The target is a DUF1918 domain-containing protein from Actinomycetes.

Target sequence: MRVMTGAAAAPREWEDDVQAGPGGAMTDEVGVITGPLTLRTVEQEGDSVRFDVQYKDADEWYTLTGSPRPHHGDPDSLHRAALAAVRTGGGAQAPEGGGA

Starting nanobody, numbered sequentially along the chain: EVQLVESGGGLVQAGGSLRLFCAASGFTVSDYRTAWLRQAPGKRREWVADIFPDGTIYYADSVKDRFTISRDNAKNTVSLQMNSLKPEDTAIYFCARGRTTDPRGLFPSREPYGYWGQGTQVTVSS

Modelled complex:
Amino acid sequence: MRVMTGAAAAPREWEDDVQAGPGGAMTDEVGVITGPLTLRTVEQEGDSVRFDVQYKDADEWYTLTGSPRPHHGDPDSLHRAALAAVRTGGGAQAPEGGGA
Amino acid sequence: EVQLVESGGGLVQAGGSLRLFCAASGFTVSDYRTAWLRQAPGKRREWVADIFPDGTIYYADSVKDRFTISRDNAKNTVSLQMNSLKPEDTAIYFCARGRTTDPRGLFPSREPYGYWGQGTQVTVSS
Repeated sequence: MRVMTGAAAAPREWEDDVQAGPGGAMTDEVGVITGPLTLRTVEQEGDSVRFDVQYKDADEWYTLTGSPRPHHGDPDSLHRAALAAVRTGGGAQAPEGGGA
Repeated sequence: EVQLVESGGGLVQAGGSLRLFCAASGFTVSDYRTAWLRQAPGKRREWVADIFPDGTIYYADSVKDRFTISRDNAKNTVSLQMNSLKPEDTAIYFCARGRTTDPRGLFPSREPYGYWGQGTQVTVSS
């Protein structure tokens, strides 16, 4: 379950489990990680999001390489793009936003 | 007993080069993922490069095209050639081995690395 808050009050978060595809997801702290993961997308100041990943049910979060990314007003689409990237694998990194 | 011993660190001026070595004992380096990680003062440990049993190599973006990881199976070592060094490369560099022989399989623990060396200091002066 993701916790969503209003845009004006507190930063929004999205969180979903995802099975990393072959070649896994690239992280700044430990390099490629694979297997069942949890992806968390956290809204930050400056219209950007941070992408964190962990091994499912672990306590430690890693930074998905390329994070943070500008969301251009559509952070939910970046969360879904990140899930798709991790699901594809191949050393997945933070997706680019749809806007320029 | 699995051991990893780093060497080759030192003081070098910006733009210079160093080569680090990781001497492994108690296992065959070609059977496991081996990685270089580093930790600068006041920062989290960060991954630098790794080499997998099948020869696949990855680099962090911050070191890509400047650093080269290699493996010498005859000497049972992994090395890191560091060129065009910058002050931000200053850190303790650690060699680490993956927990399993299947580096892209499931990892039920929080840590992908099971064994670490003591580290070697690299200091890049401006």

Every structure and binding outcome described here is predicted by computation, and none has been measured at the bench.

The binder is changed by E111→G, and what follows for predicted binding is enhancement. In the binder's CDR3 loop, E111 sits close to target E60, placing two negative charges together. Glycine has no side chain and only brushes target Y55 and Y62, so the gain probably comes from relieving that repulsion. This variant becomes the incumbent, the best design so far and the one on which new edits are made.

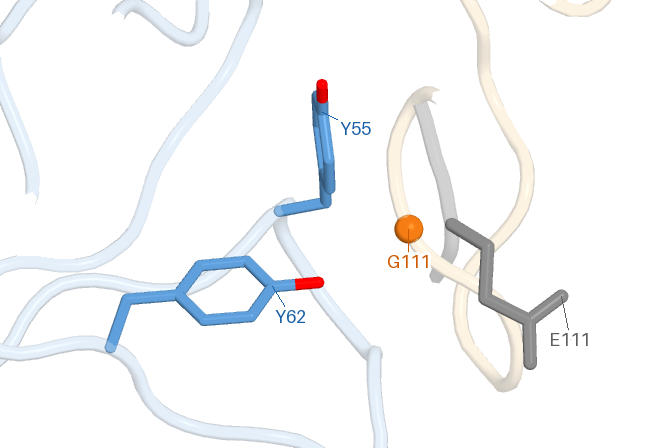
E111→G beside target Y55 and Y62, with the old side chain gray, the new residue orange and target residues blue. The close-ups each come from a single predicted structure, whose polar contacts are dashed; only those that persist from model to model count as bonds in the text.

R33→N/Y58→I is expected to weaken the complex greatly. In the incumbent, R33 of CDR1 hydrogen-bonds to the backbone of target V30 and V32, while Y58 of CDR2 rests against target M26 and V32. Both replacements are shorter and may fall out of reach, but the variant cannot be placed reliably on the target, and neither edit can be blamed alone.

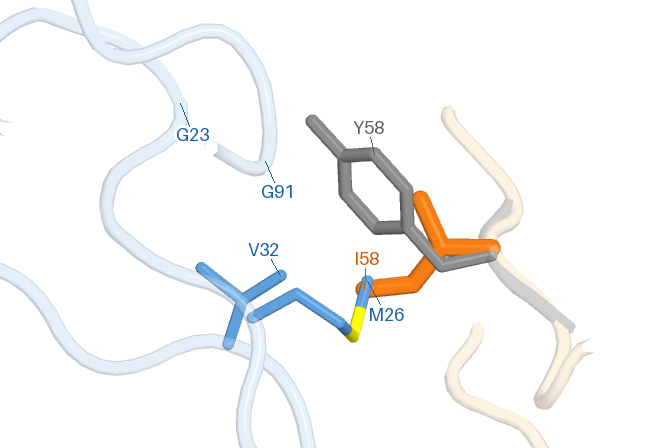
Y58→I, overlaid on the incumbent's pose, near target M26 and V32.

From what the model says, P108→K/G111→V likely diminishes binding by a wide margin. Binder position 108, in CDR3, only grazes target A58 as either proline or lysine. V111 gains a backbone hydrogen bond to target Y62, so the contacts do not explain the loss. Replacing a rigid proline and a flexible glycine together may alter the shape the loop prefers.

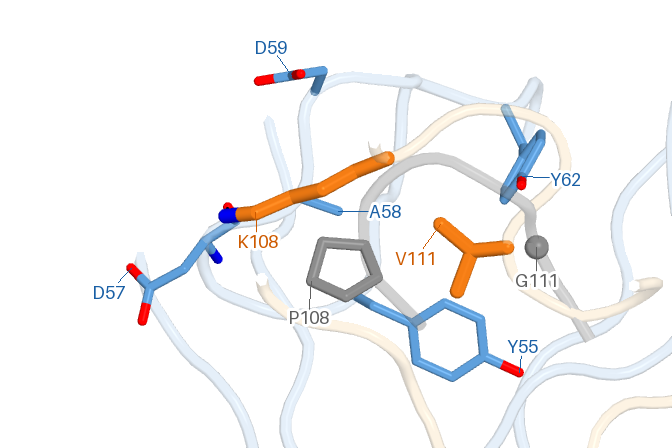
P108→K/G111→V with target Y55, A58 and Y62.

R104→Y/G111→F is evaluated for its effect on binding, and the computed call is unfavorable. Binder R104, in CDR3, lightly touches target T34, G35 and Y55. The tyrosine lies against target G23, V32 and T34 and makes a backbone hydrogen bond to target Y55, while binder F111 meets target V30. Richer contacts evidently need not mean a better design. Losing the glycine may be the cost, although the pair does not isolate it.

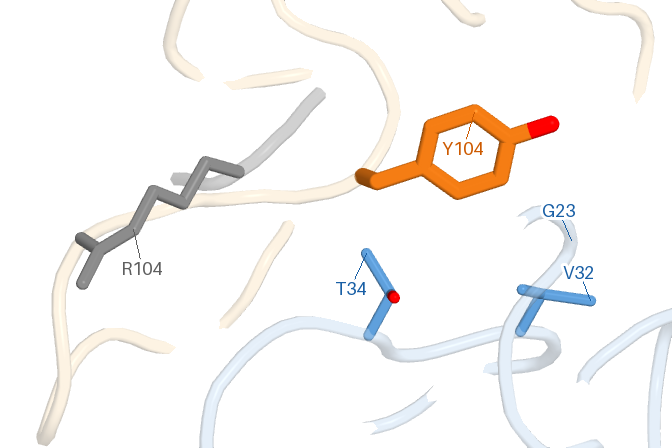
R104→Y near target G23, V32 and T34, with the incumbent overlaid on the variant's pose.

The binder is changed by R33→M/G105→F, and severe impairment of binding is predicted. Methionine lacks the side-chain donors with which binder R33 holds the backbone of target V30 and V32. Phenylalanine adds a large ring in CDR3, where G105 only skims target Y55. Either could do harm, and with no dependable model of the complex the new contacts are unknown.

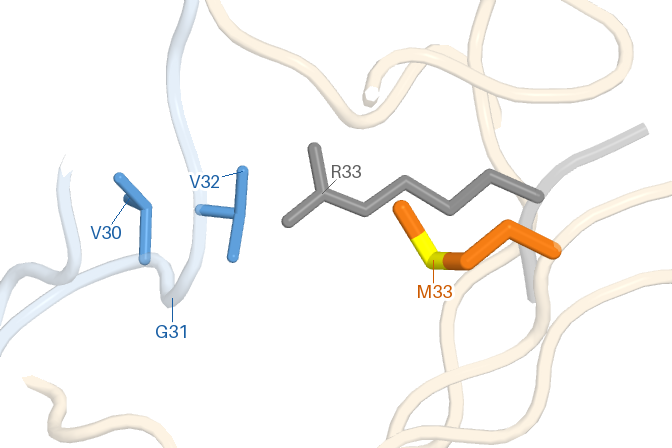
R33→M beside target V30, G31 and V32.

Note that R33→L is expected to weaken the complex sharply. This single edit isolates the binder's arginine, and replacing it is enough to leave the binding arrangement uncertain. Leucine might seem a good partner for target V30 and V32, but the arginine bonds to their backbone. The likely need is therefore a long hydrogen-bond donor, which also fits the poor results of the variants carrying asparagine or methionine here.

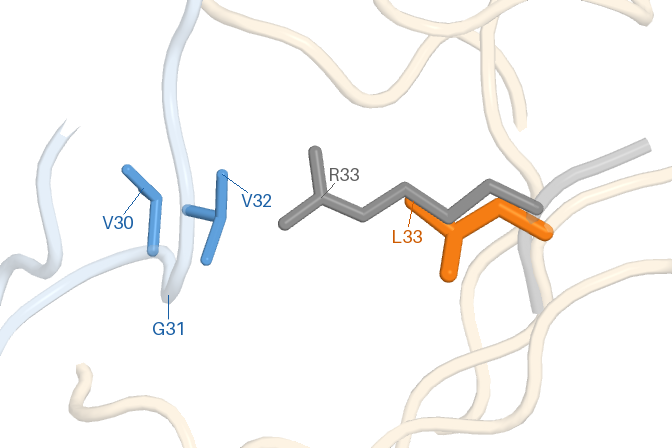
R33→L beside target V30, G31 and V32.

According to the model, L106→T/Y113→I likely diminishes binding severely. In the incumbent's CDR3, L106 has no consistent partner, whereas Y113 both presses on target V30 and hydrogen-bonds to its backbone. Isoleucine stays hydrophobic but has neither the ring nor the hydroxyl. That makes position 113 the stronger suspect, though the edits come together and the variant's placement is unreliable.

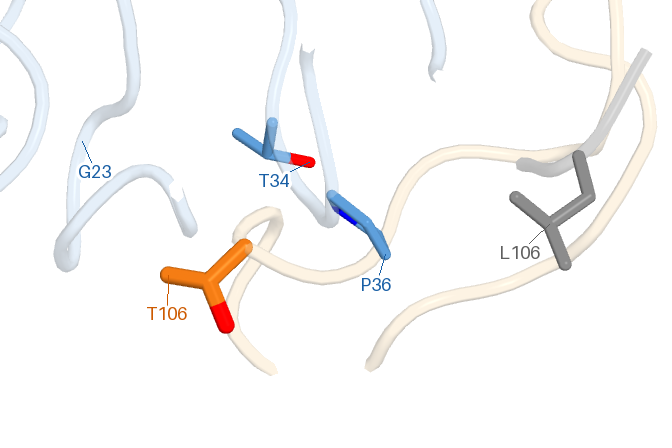
L106→T, overlaid on the incumbent's pose, near target G23, T34 and P36.

F52→Y/Y113→A is evaluated, and the predicted effect on binding is strongly unfavorable. Binder F52, in CDR2, makes no lasting contact with the target, and tyrosine adds only a hydroxyl to it. Alanine at 113 removes nearly all of the side chain that engages target V30. No trustworthy complex emerges, and the loss of Y113 is again the more plausible cause.

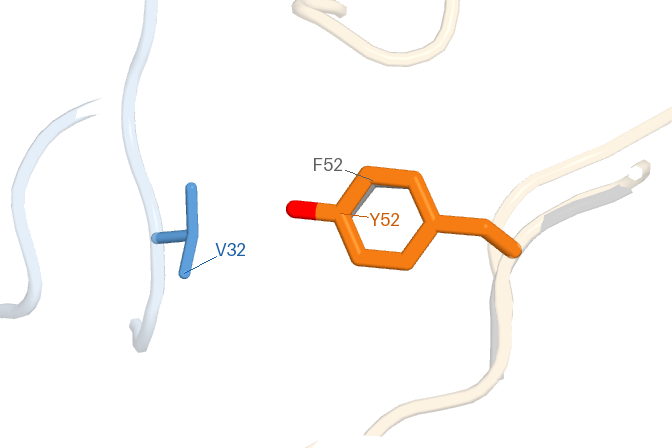
F52→Y, overlaid on the incumbent's pose, near target V32.

The binder is changed by G111→H/Y113→V, and what follows is a large drop in predicted binding. Histidine puts a ring where binder G111 lies lightly against target Y55 and Y62. Valine's side chain cannot supply a hydrogen bond to the backbone of target V30. The new contacts cannot be read with confidence. Different replacements for Y113 have now fared alike, which suggests that it matters, although each comes with a second edit.

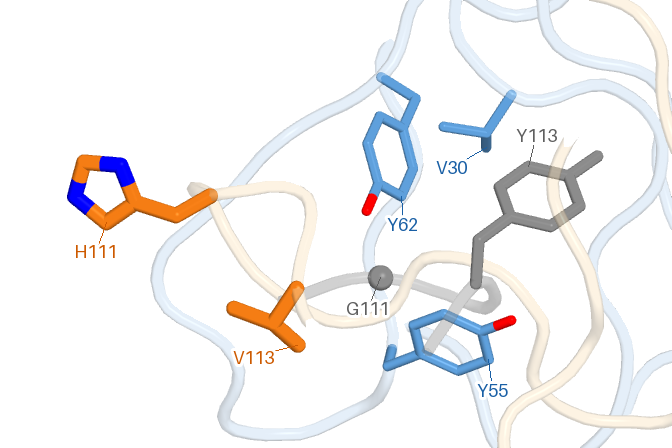
G111→H/Y113→V, overlaid on the incumbent's pose, with target V30, Y55 and Y62.

T56→S/P112→E is expected to leave the complex much weaker. Binder T56, in CDR2, has no regular target contact, and serine is a mild substitution. P112, in CDR3, sits against target V30. Glutamate there would bring a charge to a hydrophobic contact and release the proline's restraint on the backbone. This is only a likely explanation, since the edits are paired and the variant has no well-defined placement.

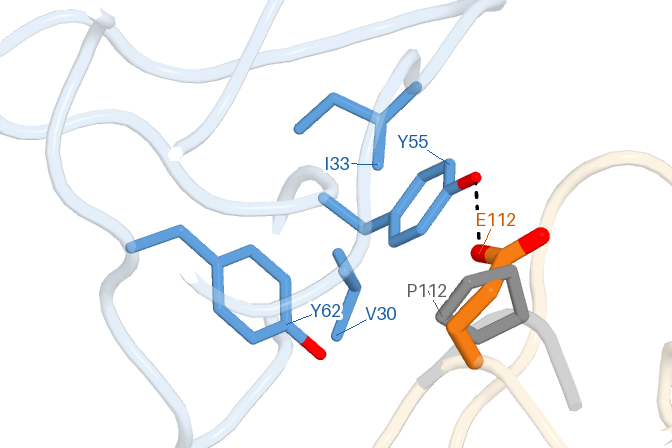
P112→E among target V30, I33, Y55 and Y62.

From what the model says, G105→P/P112→F likely diminishes binding. Binder F112 keeps the contact with target V30 and extends to target I33 and Y55. At binder position 105, a faint touch on target Y55 becomes a backbone hydrogen bond. These contacts do not account for the decline. Removing one proline and introducing another may strain CDR3.

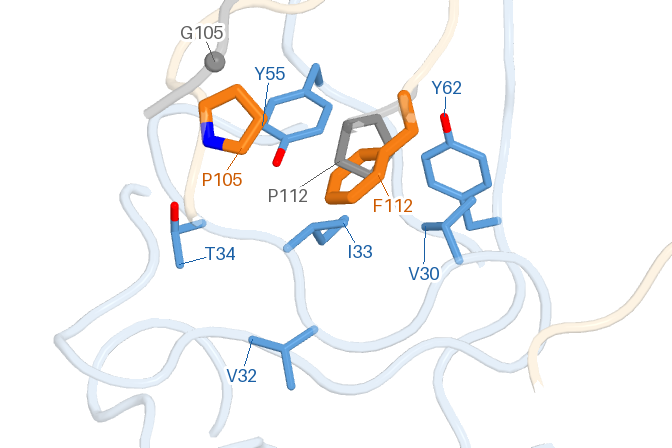
G105→P/P112→F with target V30, I33, T34 and Y55.

G105→V/P108→V is evaluated for binding, and the computed call is heavily unfavorable. Binder V108 settles against target Y55, where the proline only grazes target A58, while V105 loses the glycine's slight contact with target Y55. So modest an exchange hardly explains so large a fall. Valine branches close to the backbone, and these positions may need conformations that it adopts poorly.

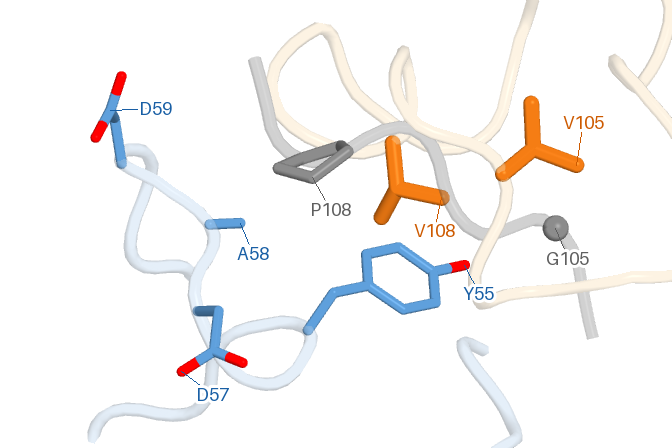
G105→V/P108→V with target Y55, D57, A58 and D59.

The binder is changed by G111→P/P112→A, with major impairment of binding predicted. The incumbent's glycine lies near target Y55 and Y62, and its proline leans on target V30. The variant moves the rigid residue back one place, which plausibly redirects the loop just ahead of binder Y113. Its modelled position is too uncertain to confirm this.

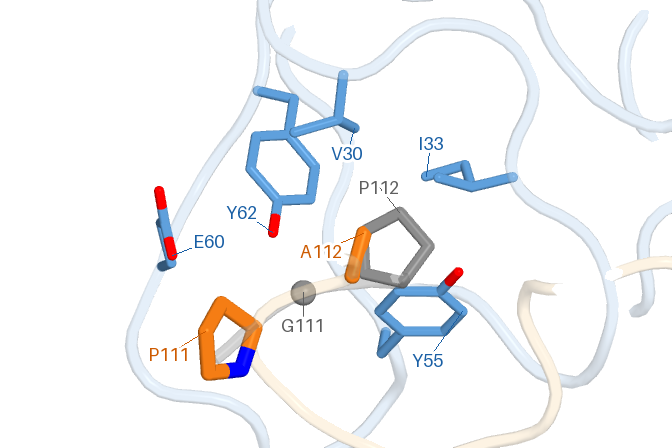
G111→P/P112→A with target V30, Y55, E60 and Y62.

Note that S109→T is expected to leave the strength of the complex about the same. Binder S109, in CDR3, brushes target D59 and E60, and threonine just as lightly brushes target A58 and D59. An extra methyl group at this marginal contact seems to matter little. The incumbent stays, still carrying only E111→G.

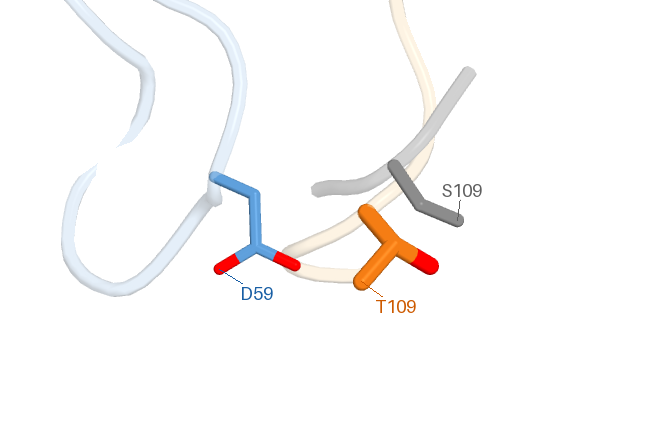
S109→T beside target D59.

According to the model, L106→Y/S109→G likely enhances binding greatly. Where binder L106 has no stable contact, tyrosine lies against target P36 and Y55 and hydrogen-bonds to the backbone of target K56. An aromatic ring suits the faces of proline and tyrosine, and its hydroxyl offers a polar anchor. Binder G109 gives up the serine's faint contacts with target D59 and E60.

Neighboring binder residues also engage: R104 rests on target T34, G105 makes a backbone hydrogen bond to that residue, and F107 meets target Y55. The tyrosine makes the visible contacts, but the glycine may help the loop settle, so the credit belongs to the pair. Both edits are carried into the new incumbent.

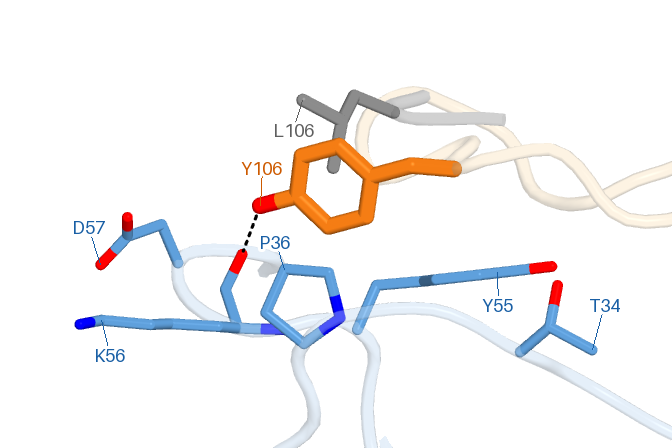
L106→Y with target T34, P36, Y55 and K56.

Y106→L/G111→E is evaluated, and the call on predicted binding is strongly unfavorable. Both edits restore starting residues. Leucine touches target T34 in place of P36, Y55 and K56, and glutamate returns to the neighborhood of target E60. Binder G105 loses its bond to target T34, and binder F107 leaves target Y55, although binder P112 now reaches it. Lost anchoring and renewed repulsion may both contribute.

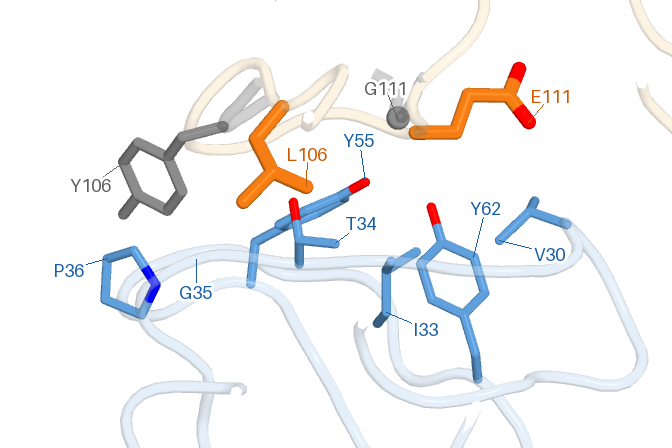
Y106→L/G111→E with target V30, T34, P36, Y55 and Y62.

The binder is changed by Y58→Q/R104→Y, and enhanced binding is predicted. Binder Y58 lies against target M26, whereas glutamine only skims target M26 and V32. Y104 keeps the arginine's packing and backbone hydrogen bond with target T34, so the contacts offer no clear reason for the gain. R104→Y also appears in the earlier, poorer variant with G111→F, a reminder that a pair's result is no verdict on each member. This variant becomes the incumbent, with both edits kept.

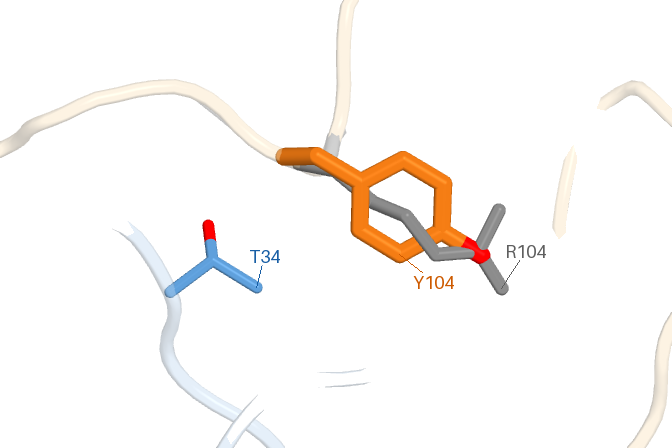
R104→Y beside target T34.

Y106→F/G111→A is expected to weaken the complex. Binder F106 still covers target P36 and Y55 but, lacking the hydroxyl, loses the bond to the backbone of target K56. A111 only grazes target E60 and Y62. Binder Y104 and G105 lose their backbone bonds to target T34, and binder F107 parts from target Y55, while binder Q58 and Y104 gain contact with target V32. The hydroxyl may help hold the loop in place, though the alanine could also shift it.

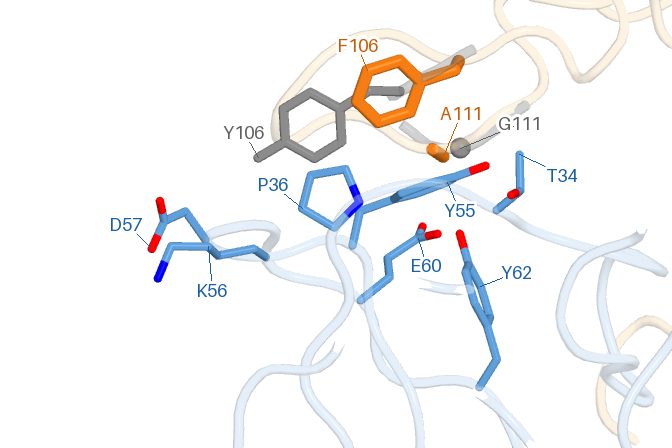
Y106→F/G111→A with target P36, Y55, K56, E60 and Y62.

From what the model says, G105→I likely diminishes binding. Binder G105 makes a backbone hydrogen bond to target T34, whereas isoleucine finds no consistent partner, and binder F107 also loses its hold on target Y55. This single edit shows that even a backbone contact can depend on the side chain. Glycine probably permits a close approach or a loop shape that larger residues hinder, so the incumbent stands.

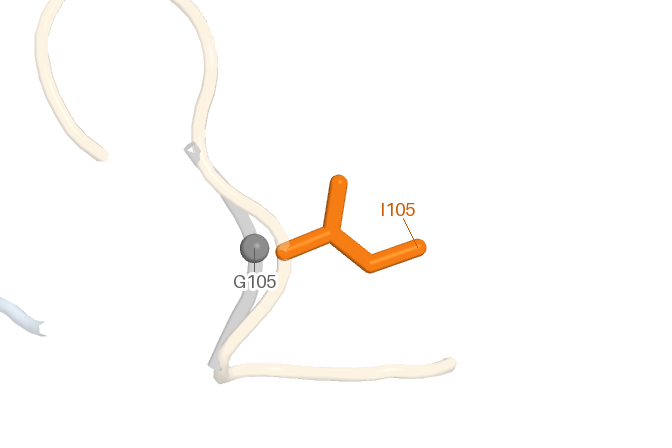
G105→I in the binder.

The best design overall carries Y58→Q/R104→Y/L106→Y/S109→G/E111→G. It is predicted to bind far better than the starting nanobody, and its interface is modelled with confidence.

Final sequence: EVQLVESGGGLVQAGGSLRLFCAASGFTVSDYRTAWLRQAPGKRREWVADIFPDGTIQYADSVKDRFTISRDNAKNTVSLQMNSLKPEDTAIYFCARGRTTDPYGYFPGRGPYGYWGQGTQVTVSS

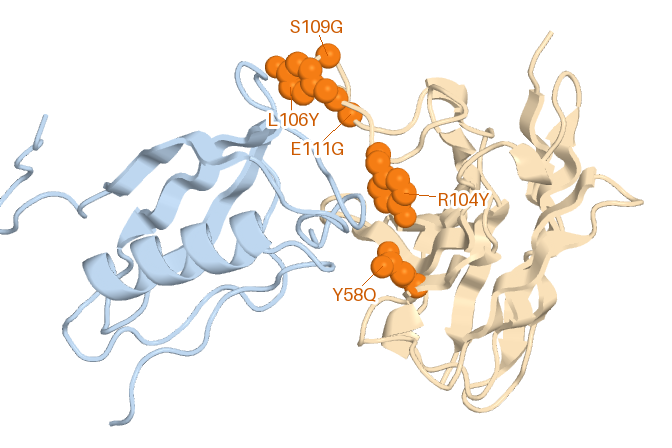
The whole final complex, with the target pale blue, the binder pale orange and the side chains that differ from the start as orange spheres.

The predictions favor a binder that grips the target's loop from M26 to T34, bonding to its backbone while covering its hydrophobic side chains. Binder position 33 calls for arginine, a long donor that reaches the backbone of target V30 and V32. Binder P112 and Y113 supply a compact ring and a hydrogen-bonding aromatic against target V30, though the evidence for both comes from paired edits. In the binder's framework, W47 covers target M26, V30 and G31 and pairs backbone to backbone with target D28 and E29, while R44 forms a salt bridge with target E29 and bonds to the backbone of target W61. Neither framework position is varied here.

In CDR3, the predictions favor tyrosine at 106, against target P36 and Y55 and bonded to the backbone of target K56. Binder F107 supports it on target Y55, binder P108 rests on target A58, and binder Y104 and G105 hold target T34. Glycine is preferred at binder positions 105 and 111, while Q58, Y104 and G109 are supported only as members of pairs.

On the same computed evidence, a binder should avoid an acidic side chain at 111 near target E60, bulk in place of G105 or G111, and rearranged prolines in CDR3. It should also avoid replacing R33, Y106 or Y113 with side chains that cannot hydrogen-bond to the target's backbone.